# Design review: a nanobody against a bacterial DUF4160 domain-containing protein

Target, a DUF4160 domain-containing protein from Bacteria: MPTIAWFYGIAIRMYFKDHPPPHFEATYGEHEANIAIATGEVIDGRLPRTAARLVKQWTLAHQSELHSNWERARANIPLERIAGLDAD

Starting nanobody (VHH), numbered sequentially along the chain: QVQLVESGGGLVQPGGSLRLSCAASGFTFSDKALTWVRQAPGKGPEWIATIASGGYAYYADSTKGRFTISRDNAKNTLYLQMTSLKPEDTALYYCARDRHFSRYGLNYKYRGPGTQVTVSS

Predicted starting complex, target first:
Amino acid sequence: MPTIAWFYGIAIRMYFKDHPPPHFEATYGEHEANIAIATGEVIDGRLPRTAARLVKQWTLAHQSELHSNWERARANIPLERIAGLDAD
Amino acid sequence: QVQLVESGGGLVQPGGSLRLSCAASGFTFSDKALTWVRQAPGKGPEWIATIASGGYAYYADSTKGRFTISRDNAKNTLYLQMTSLKPEDTALYYCARDRHFSRYGLNYKYRGPGTQVTVSS
Repeated sequence: MPTIAWFYGIAIRMYFKDHPPPHFEATYGEHEANIAIATGEVIDGRLPRTAARLVKQWTLAHQSELHSNWERARANIPLERIAGLDAD
Repeated sequence: QVQLVESGGGLVQPGGSLRLSCAASGFTFSDKALTWVRQAPGKGPEWIATIASGGYAYYADSTKGRFTISRDNAKNTLYLQMTSLKPEDTALYYCARDRHFSRYGLNYKYRGPGTQVTVSS
């Protein structure tokens, strides 16, 4: 289960050959949610409000990289790491 | 005790329309994303549309522009409005919830028995 980013205690993961919509999993402590790449919104699961806001901010800033990783995951090609919100 | 029951399927001519319903019980409906999936004979399941708890809708390319997912939280009911139906839309349509988190692969934790849609001239 590849982790493609980590920031502020939030882990971002993407699974190979998952079904649409294009999404990734975010985990923060005991909380898990699937996040739509197109909107940064929770589609399943839950995150605390602050974590959900940070994930949405990050998603919107990295949509190109996330869509690229989604296509790589569907093609069973190794995923690339993406900079977190706390990078730079 | 989670229960999802689909209805509204049937036989329709190409170009026709149908509205599917999914009646839900046994959980707090407004808190959950809900999904329509279809499966034609001899094929794997195909994701059609998902509506998030907040109301955002996401669609498969094959049905985008022709199908509309919606929910009525007061009635605990999920809908799929289908228009411009084609023979390739023929399938068993079922609603589902709890998209898995990594552990379950390609399946949903809860689904209904489905309702048959047949598009034939």

All structures and effects on binding described here are computed rather than measured.

## 1. Ala52→Phe/Ser102→Phe

In the starting binder, Ala52 of CDR2 rests against target Ile43, and Ser102 of CDR3 against target Tyr15. Replacing both with phenylalanine is expected to weaken binding, so the starting design remains the current lead.

The variant cannot be placed reliably on the target. A ring may not fit where alanine meets Ile43, although either replacement could be responsible.

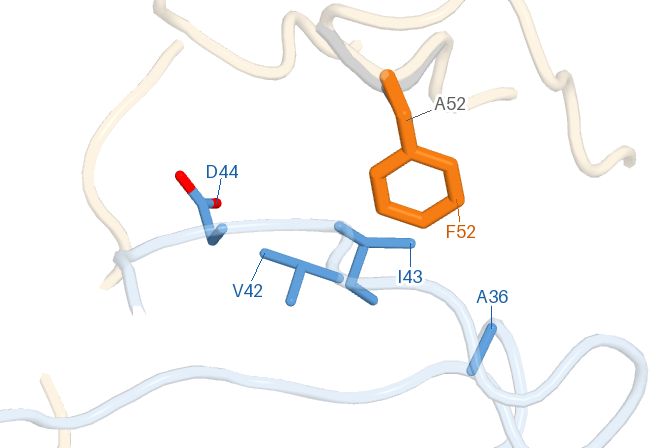
Ala52→Phe, laid onto the earlier pose beside target Ala36, Val42, Ile43 and Asp44, with the old side chain gray, the new one orange and target residues blue. Here and below, any dashes link polar atoms that lie close in one sampled model; the text counts only contacts that most of the models share.

## 2. Ser53→Asn/Phe101→Gly

Binder Ser53 in CDR2 has no lasting contact, while Phe101 in CDR3 lies across target Glu32, Ala33 and Asn34. The predicted result of Ser53→Asn/Phe101→Gly is a gain in affinity, and this variant becomes the current lead.

Asn53 forms a main-chain hydrogen bond with the backbone of target Ile43, and Gly101 only grazes target Tyr15. The benefit may come from that backbone pairing, from removing a hydrophobic ring beside acidic Glu32, or from both.

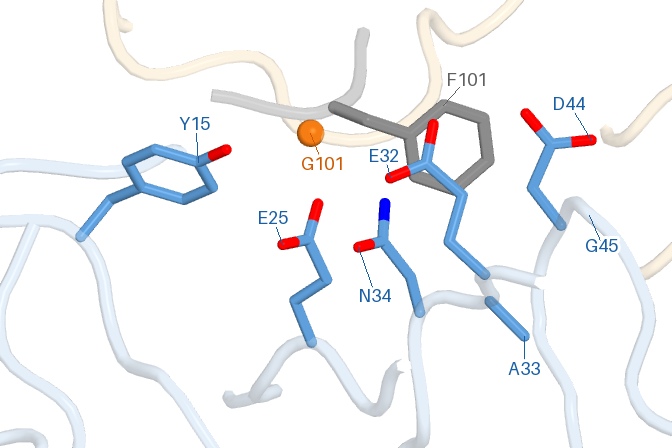
Phe101→Gly, with target residues including Tyr15, Glu32, Ala33 and Asn34.

## 3. Gly101→Val/Ser102→Lys

In the current lead, Gly101 brushes target Tyr15 and Ser102 has no regular partner. Gly101→Val/Ser102→Lys is predicted to bind on par with the current lead and is not kept.

Neither new side chain settles on the target, which may explain why the added bulk and charge are tolerated. Elsewhere, binder Asp31 gains a salt bridge to target Arg46 and the backbone of binder Ala33 bonds to target Asp44, without net benefit.

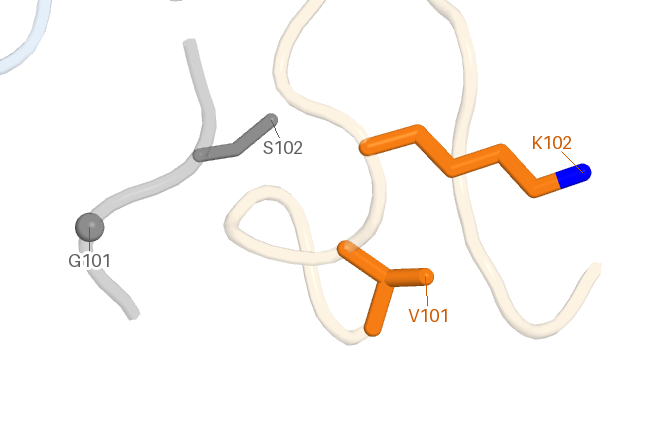
Gly101→Val/Ser102→Lys, with the old binder laid onto the new pose and no target residue near enough to draw.

## 4. Tyr58→Trp

Binder Tyr58 in CDR2 sits against target Pro21, Ala36 and Thr39, and hydrogen-bonds to Thr39. With tryptophan in its place, the modelled complex weakens sharply, so tyrosine stays.

No dependable binding pose emerges. This single replacement shows that being aromatic is not enough here: the larger indole probably fits poorly, and it lacks tyrosine's hydroxyl.

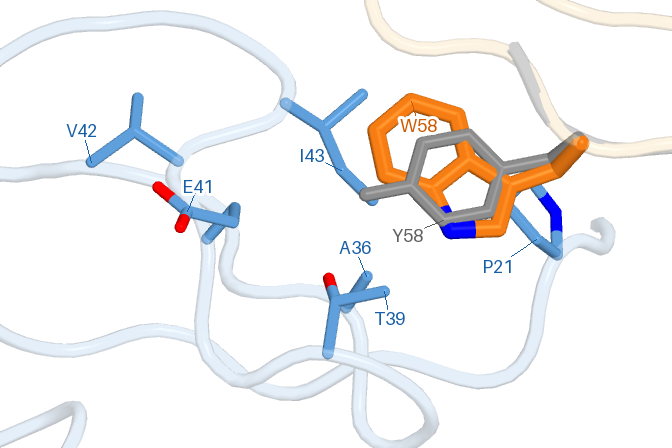
Tyr58→Trp, laid onto the earlier pose near target Pro21, Ala36 and Thr39.

## 5. Gly101→Tyr/Ser102→Arg

Binder Gly101 and Ser102 offer only the glycine's glancing contact with target Tyr15. Gly101→Tyr/Ser102→Arg is expected to leave affinity intact, and the current lead stands.

Neither new residue holds a contact, although binder Tyr56 now leans on target Glu41. As in variant 3, this stretch of CDR3 seems to accept large side chains without putting them to use.

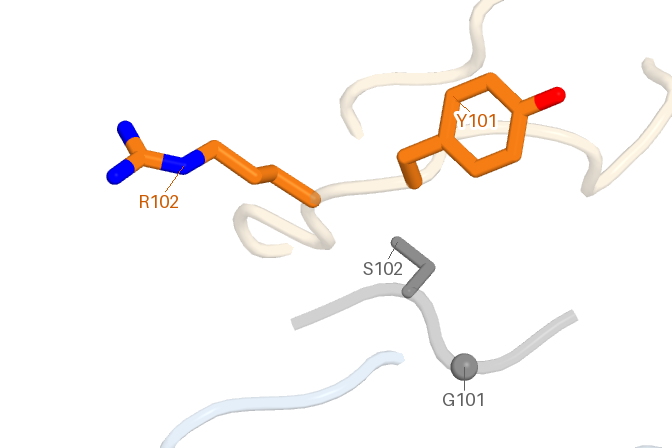
Gly101→Tyr/Ser102→Arg, with the old binder superimposed on the new pose and no target residue in range.

## 6. Tyr58→Thr/Gly105→Tyr

Binder Tyr58 spans target Pro21, Ala36 and Thr39, while Gly105 in CDR3 skims target Lys17 and His19. Under Tyr58→Thr/Gly105→Tyr, predicted affinity goes down, and the pair is dropped.

Thr58 touches target Pro20 and Pro21 and bonds to the Pro20 backbone, while Tyr105 finds no partner. The binder shifts, gaining CDR1 interactions with target Asp44 and Gly45 but losing the packing of its Trp47 on Pro21 and its Tyr56 on Thr39. Threonine is probably too short to cover tyrosine's patch, though its effect is not isolated.

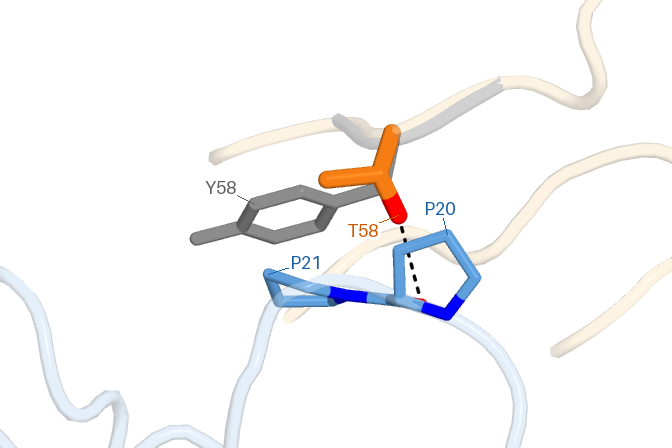
Tyr58→Thr beside target Pro20 and Pro21, with the old binder laid onto the new pose.

## 7. Asn53→Leu/Ser102→Lys

Binder Asn53 pairs its backbone with that of target Ile43, and binder Ser102 is unengaged. Asn53→Leu/Ser102→Lys is predicted to give a binder inferior to the current lead, which is retained.

Leu53 loses the backbone bond and only skirts target Val42, Ile43 and Gly45. Lys102 lies against target Tyr15 and hydrogen-bonds to it. Because this lysine is tolerated in variant 3, position 53 is the likelier cause.

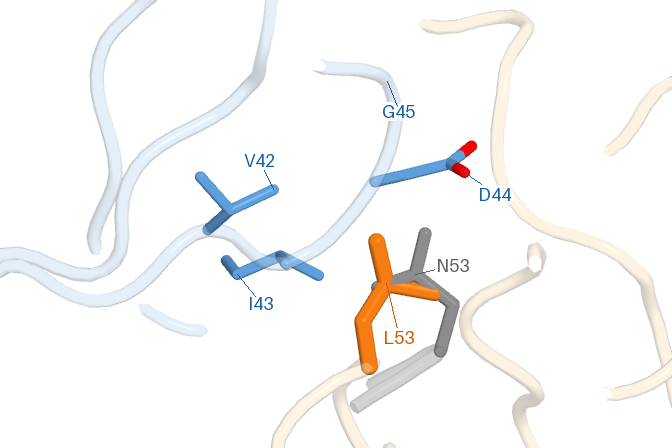
Asn53→Leu beside target Val42, Ile43, Asp44 and Gly45.

## 8. Gly105→Arg/Tyr108→Arg

In the binder's CDR3, Gly105 lightly touches target Lys17 and His19, and Tyr108 just reaches His19. Arginine at both positions is expected to weaken binding, and neither is adopted.

Arg105 rests on His19, while Arg108 makes no lasting contact. The pose moves, adding contacts elsewhere with target Ile43, Asp44 and Gly45. These gains do not explain the decline, but extra positive charge near Lys17 might.

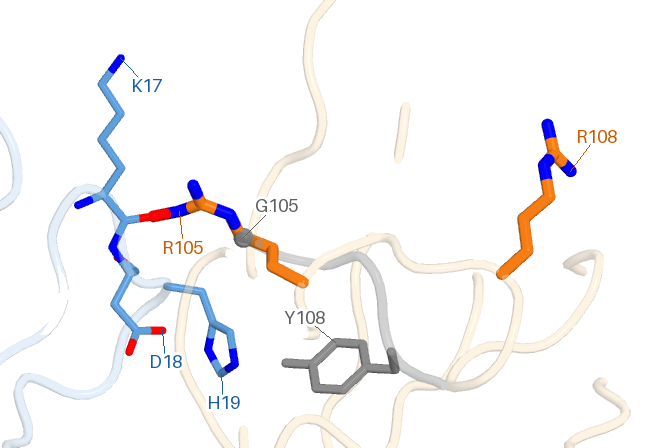
Gly105→Arg/Tyr108→Arg near target Lys17, Asp18 and His19.

## 9. Ala52→Arg/Ser102→Ala

Binder Ala52 meets target Ile43, whereas binder Ser102 has no consistent contact. Ala52→Arg/Ser102→Ala reads as a large loss in predicted affinity and is set aside.

The computation finds no convincing arrangement of the complex. Trimming an unengaged serine is a mild change, so suspicion falls on the long, charged arginine beside hydrophobic Ile43.

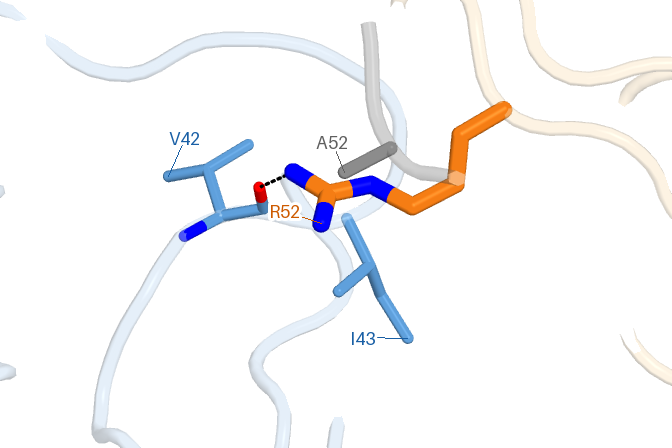
Ala52→Arg beside target Val42 and Ile43.

## 10. Ala52→Glu/Tyr58→Thr

These CDR2 replacements remove the methyl that meets target Ile43 and the ring that covers target Pro21, Ala36 and Thr39. In predicted binding, the variant is far inferior to the current lead and goes no further.

Its pose is too uncertain to assign contacts. A carboxylate beside Ile43, close to acidic target Asp44, plausibly compounds the loss of the tyrosine.

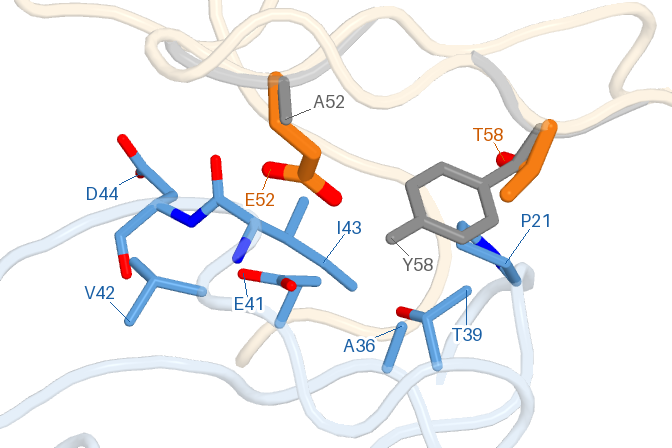
Ala52→Glu/Tyr58→Thr, laid onto the earlier pose near target Pro21, Ala36, Thr39, Ile43 and Asp44.

## 11. Asn53→Gln/Tyr58→Leu

Binder Asn53 supplies the backbone bond to target Ile43, and binder Tyr58 both packs against and hydrogen-bonds to target Thr39. Owing to Asn53→Gln/Tyr58→Leu, the computed complex weakens greatly, leaving the current lead in place.

No trustworthy pose results. Leucine keeps hydrophobic character but has neither a flat ring nor a hydroxyl, which fits the other losses involving position 58. The longer glutamine may also contribute.

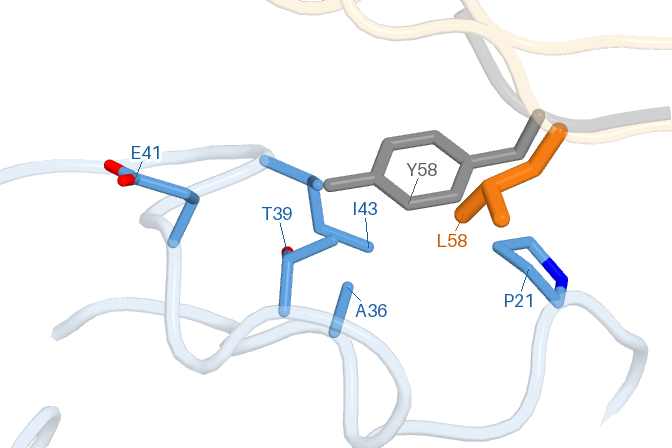
Tyr58→Leu among target Pro21, Ala36, Thr39, Glu41 and Ile43.

## 12. His100→Arg

Binder His100 in CDR3 lies against target Asn34. His100→Arg is expected to raise affinity and is carried into the current lead.

Arg100 forms salt bridges with target Glu25 and Glu32, packs against Glu25 and hydrogen-bonds to target Tyr15. Binder Ala33, Asn53 and Tyr56 also gain contacts with target Asp44, Gly45 and Glu41, respectively. Arginine is longer than histidine and reliably positive, which probably suits this acidic patch.

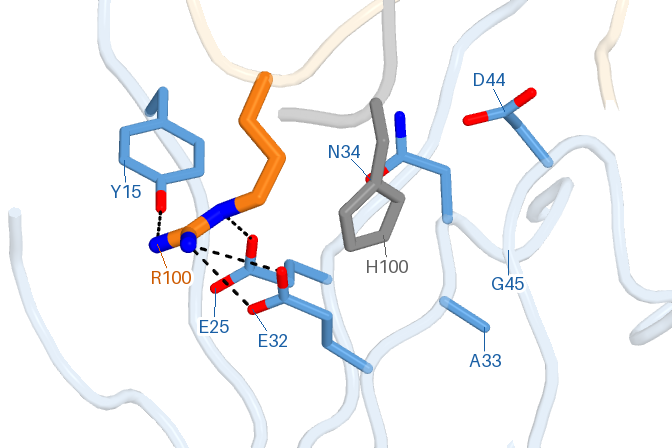
His100→Arg, with target residues including Tyr15, Glu25, Glu32, Asn34 and Asp44.

## 13. Thr50→Val/Ser102→Asp

Binder Thr50 in CDR2 rests on target Pro21, and binder Ser102 now grazes target Asp18 and His19. Under Thr50→Val/Ser102→Asp, predicted affinity falls steeply, and both are discarded.

The variant has no well-defined pose. Valine keeps threonine's shape but lacks its hydroxyl, while aspartate brings negative charge near Asp18. Repulsion is plausible, but the two effects cannot be separated.

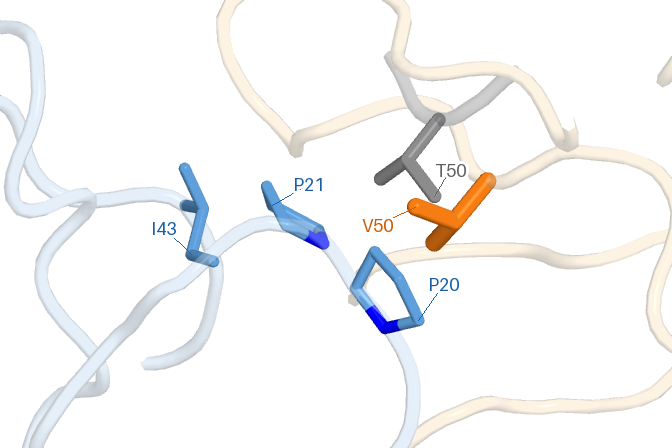
Thr50→Val near target Pro20, Pro21 and Ile43.

## 14. Asp31→Pro/Tyr56→Pro

Binder Asp31 in CDR1 brushes target Asp44 and Gly45, while Tyr56 in CDR2 leans on target Glu41 and hydrogen-bonds to it. Proline at both positions is expected to weaken binding severely, so the current lead is unchanged.

Pro31 keeps the faint contacts, but Pro56 disengages. The pose shifts: binder Trp47 and Arg99 find new partners, while binder Ala33 leaves target Ile43, and binder Trp47 and Thr50 leave target Pro21. Proline's restricted backbone may distort one or both loops.

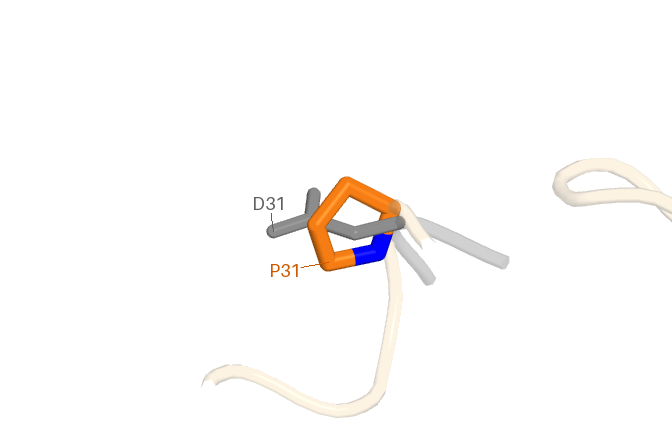
Asp31→Pro, with no target residue close enough to show.

## 15. Tyr56→Thr/Ala57→Gly

Binder Tyr56 packs and hydrogen-bonds at target Glu41, and its neighbour Ala57 has no steady partner. The prediction for Tyr56→Thr/Ala57→Gly is a gain in affinity, and both replacements join the current lead.

Thr56 keeps a hydrogen bond to Glu41 without the ring's packing, and Gly57 remains unengaged. The contacts alone do not explain the gain. A smaller donor or a more flexible backbone may help CDR2 settle.

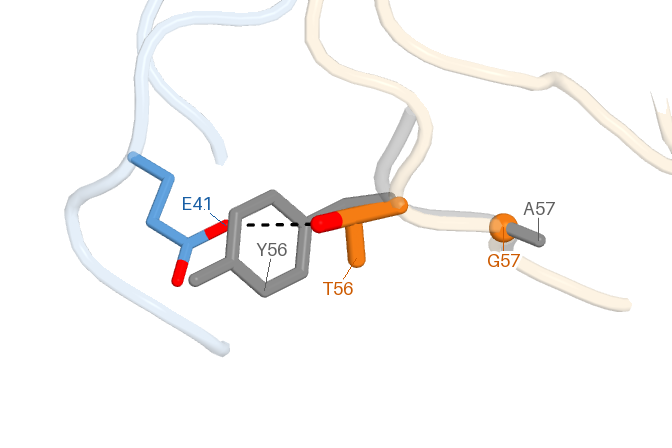
Tyr56→Thr/Ala57→Gly beside target Glu41.

## 16. Asp98→Lys

Binder Asp98 in CDR3 makes only marginal contact with target His19. Asp98→Lys is predicted to bind less well than the current lead, so aspartate stays.

Lys98 forms a salt bridge with target Asp18, hydrogen-bonds to target His19 and His23, and lies against His19. Further contacts appear elsewhere, but binder Ala33 loses its packing on target Ile43. That loss, or the cost of stripping water from lysine, may outweigh the new bonds.

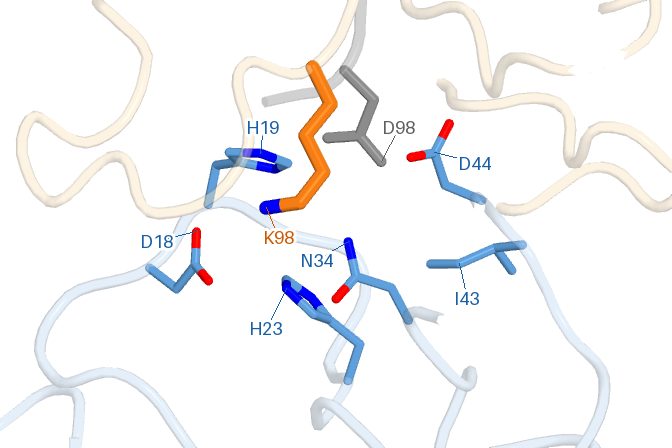
Asp98→Lys, with target residues including Asp18, His19, His23 and Ile43.

## 17. Ala52→Val/Ser102→Asp

Binder Ala52 still meets target Ile43, and binder Ser102 now rests on target His19. With Ala52→Val/Ser102→Asp, the modelled complex becomes much weaker, and the pair is rejected.

No pose can be assigned with confidence. Even valine may crowd position 52, but Asp102 also appears in the steep loss of variant 13, so either could be responsible.

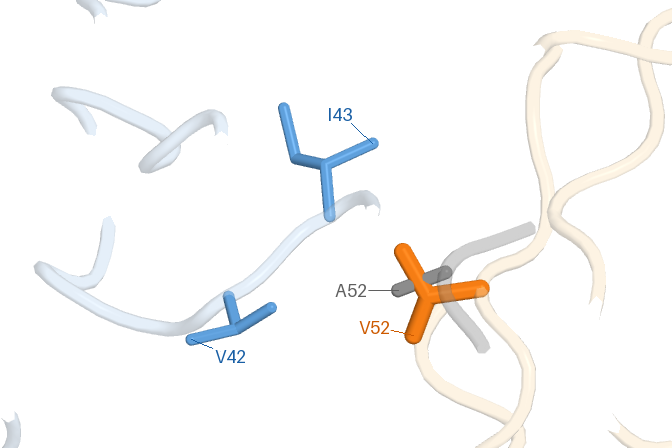
Ala52→Val beside target Val42 and Ile43.

## 18. Thr50→Leu/Asn53→Tyr

Binder Thr50 touches target Pro21, while binder Asn53 bonds to the backbones of target Ile43 and Gly45. Thr50→Leu/Asn53→Tyr is expected to lower affinity greatly and is not carried forward.

Leu50 reaches both Pro21 and Ile43. Tyr53 retains both hydrogen bonds and lies along target Val42, Ile43 and Asp44. Binder Ala33 loses its backbone bond to Asp44, which hardly accounts for so large a drop. The added bulk may strain an already close fit.

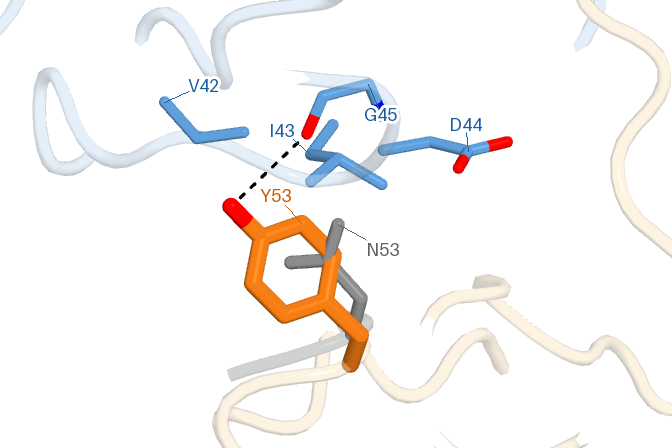
Asn53→Tyr beside target Val42, Ile43, Asp44 and Gly45.

## The resulting design

Variant 15 is the best overall, combining Ser53→Asn/Tyr56→Thr/Ala57→Gly/His100→Arg/Phe101→Gly. It is predicted to bind far better than the starting design, and its interface is modelled with confidence.

Final sequence: QVQLVESGGGLVQPGGSLRLSCAASGFTFSDKALTWVRQAPGKGPEWIATIANGGTGYYADSTKGRFTISRDNAKNTLYLQMTSLKPEDTALYYCARDRRGSRYGLNYKYRGPGTQVTVSS

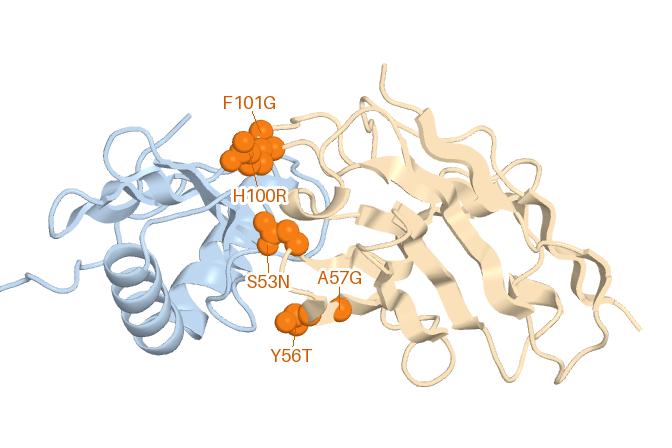
The whole final complex, with the target pale blue, the binder pale orange and side chains that differ from the start as orange spheres.

## What this target wants from a binder

The predictions favor a close fit around target Pro20, Pro21 and Ile43. Binder Trp47, in the framework, covers both prolines, Thr50 meets Pro21, and the binder's small Ala33 and Ala52 sit against Ile43. Binder position 58 favors tyrosine, which combines packing with a hydrogen bond to target Thr39. Every variant that changes position 50, 52 or 58 fares worse, although only Tyr58→Trp is tested alone.

Around this core, the predictions favor well-placed polar groups. Binder Asn53 bonds to the target backbone at Ile43 and Gly45, Thr56 bonds to target Glu41, and the backbone of binder Arg99 bonds to target His19, against which binder Ser102 and Tyr108 rest. Arginine at binder position 100 is the one isolated gain, and in the final model it forms salt bridges with target Glu32 and Asp44. Positions 101 and 102 tolerate some larger residues without benefiting from them.

The predictions argue against added bulk at binder positions 50, 52 and 53, charge at 52, aspartate at 102 and prolines at 31 and 56, all on the evidence of paired replacements. Positive charge is favored at 100, but not as lysine at 98 or as arginines at 105 and 108 together. Extra contacts are not expected to help when they come at the expense of the existing fit.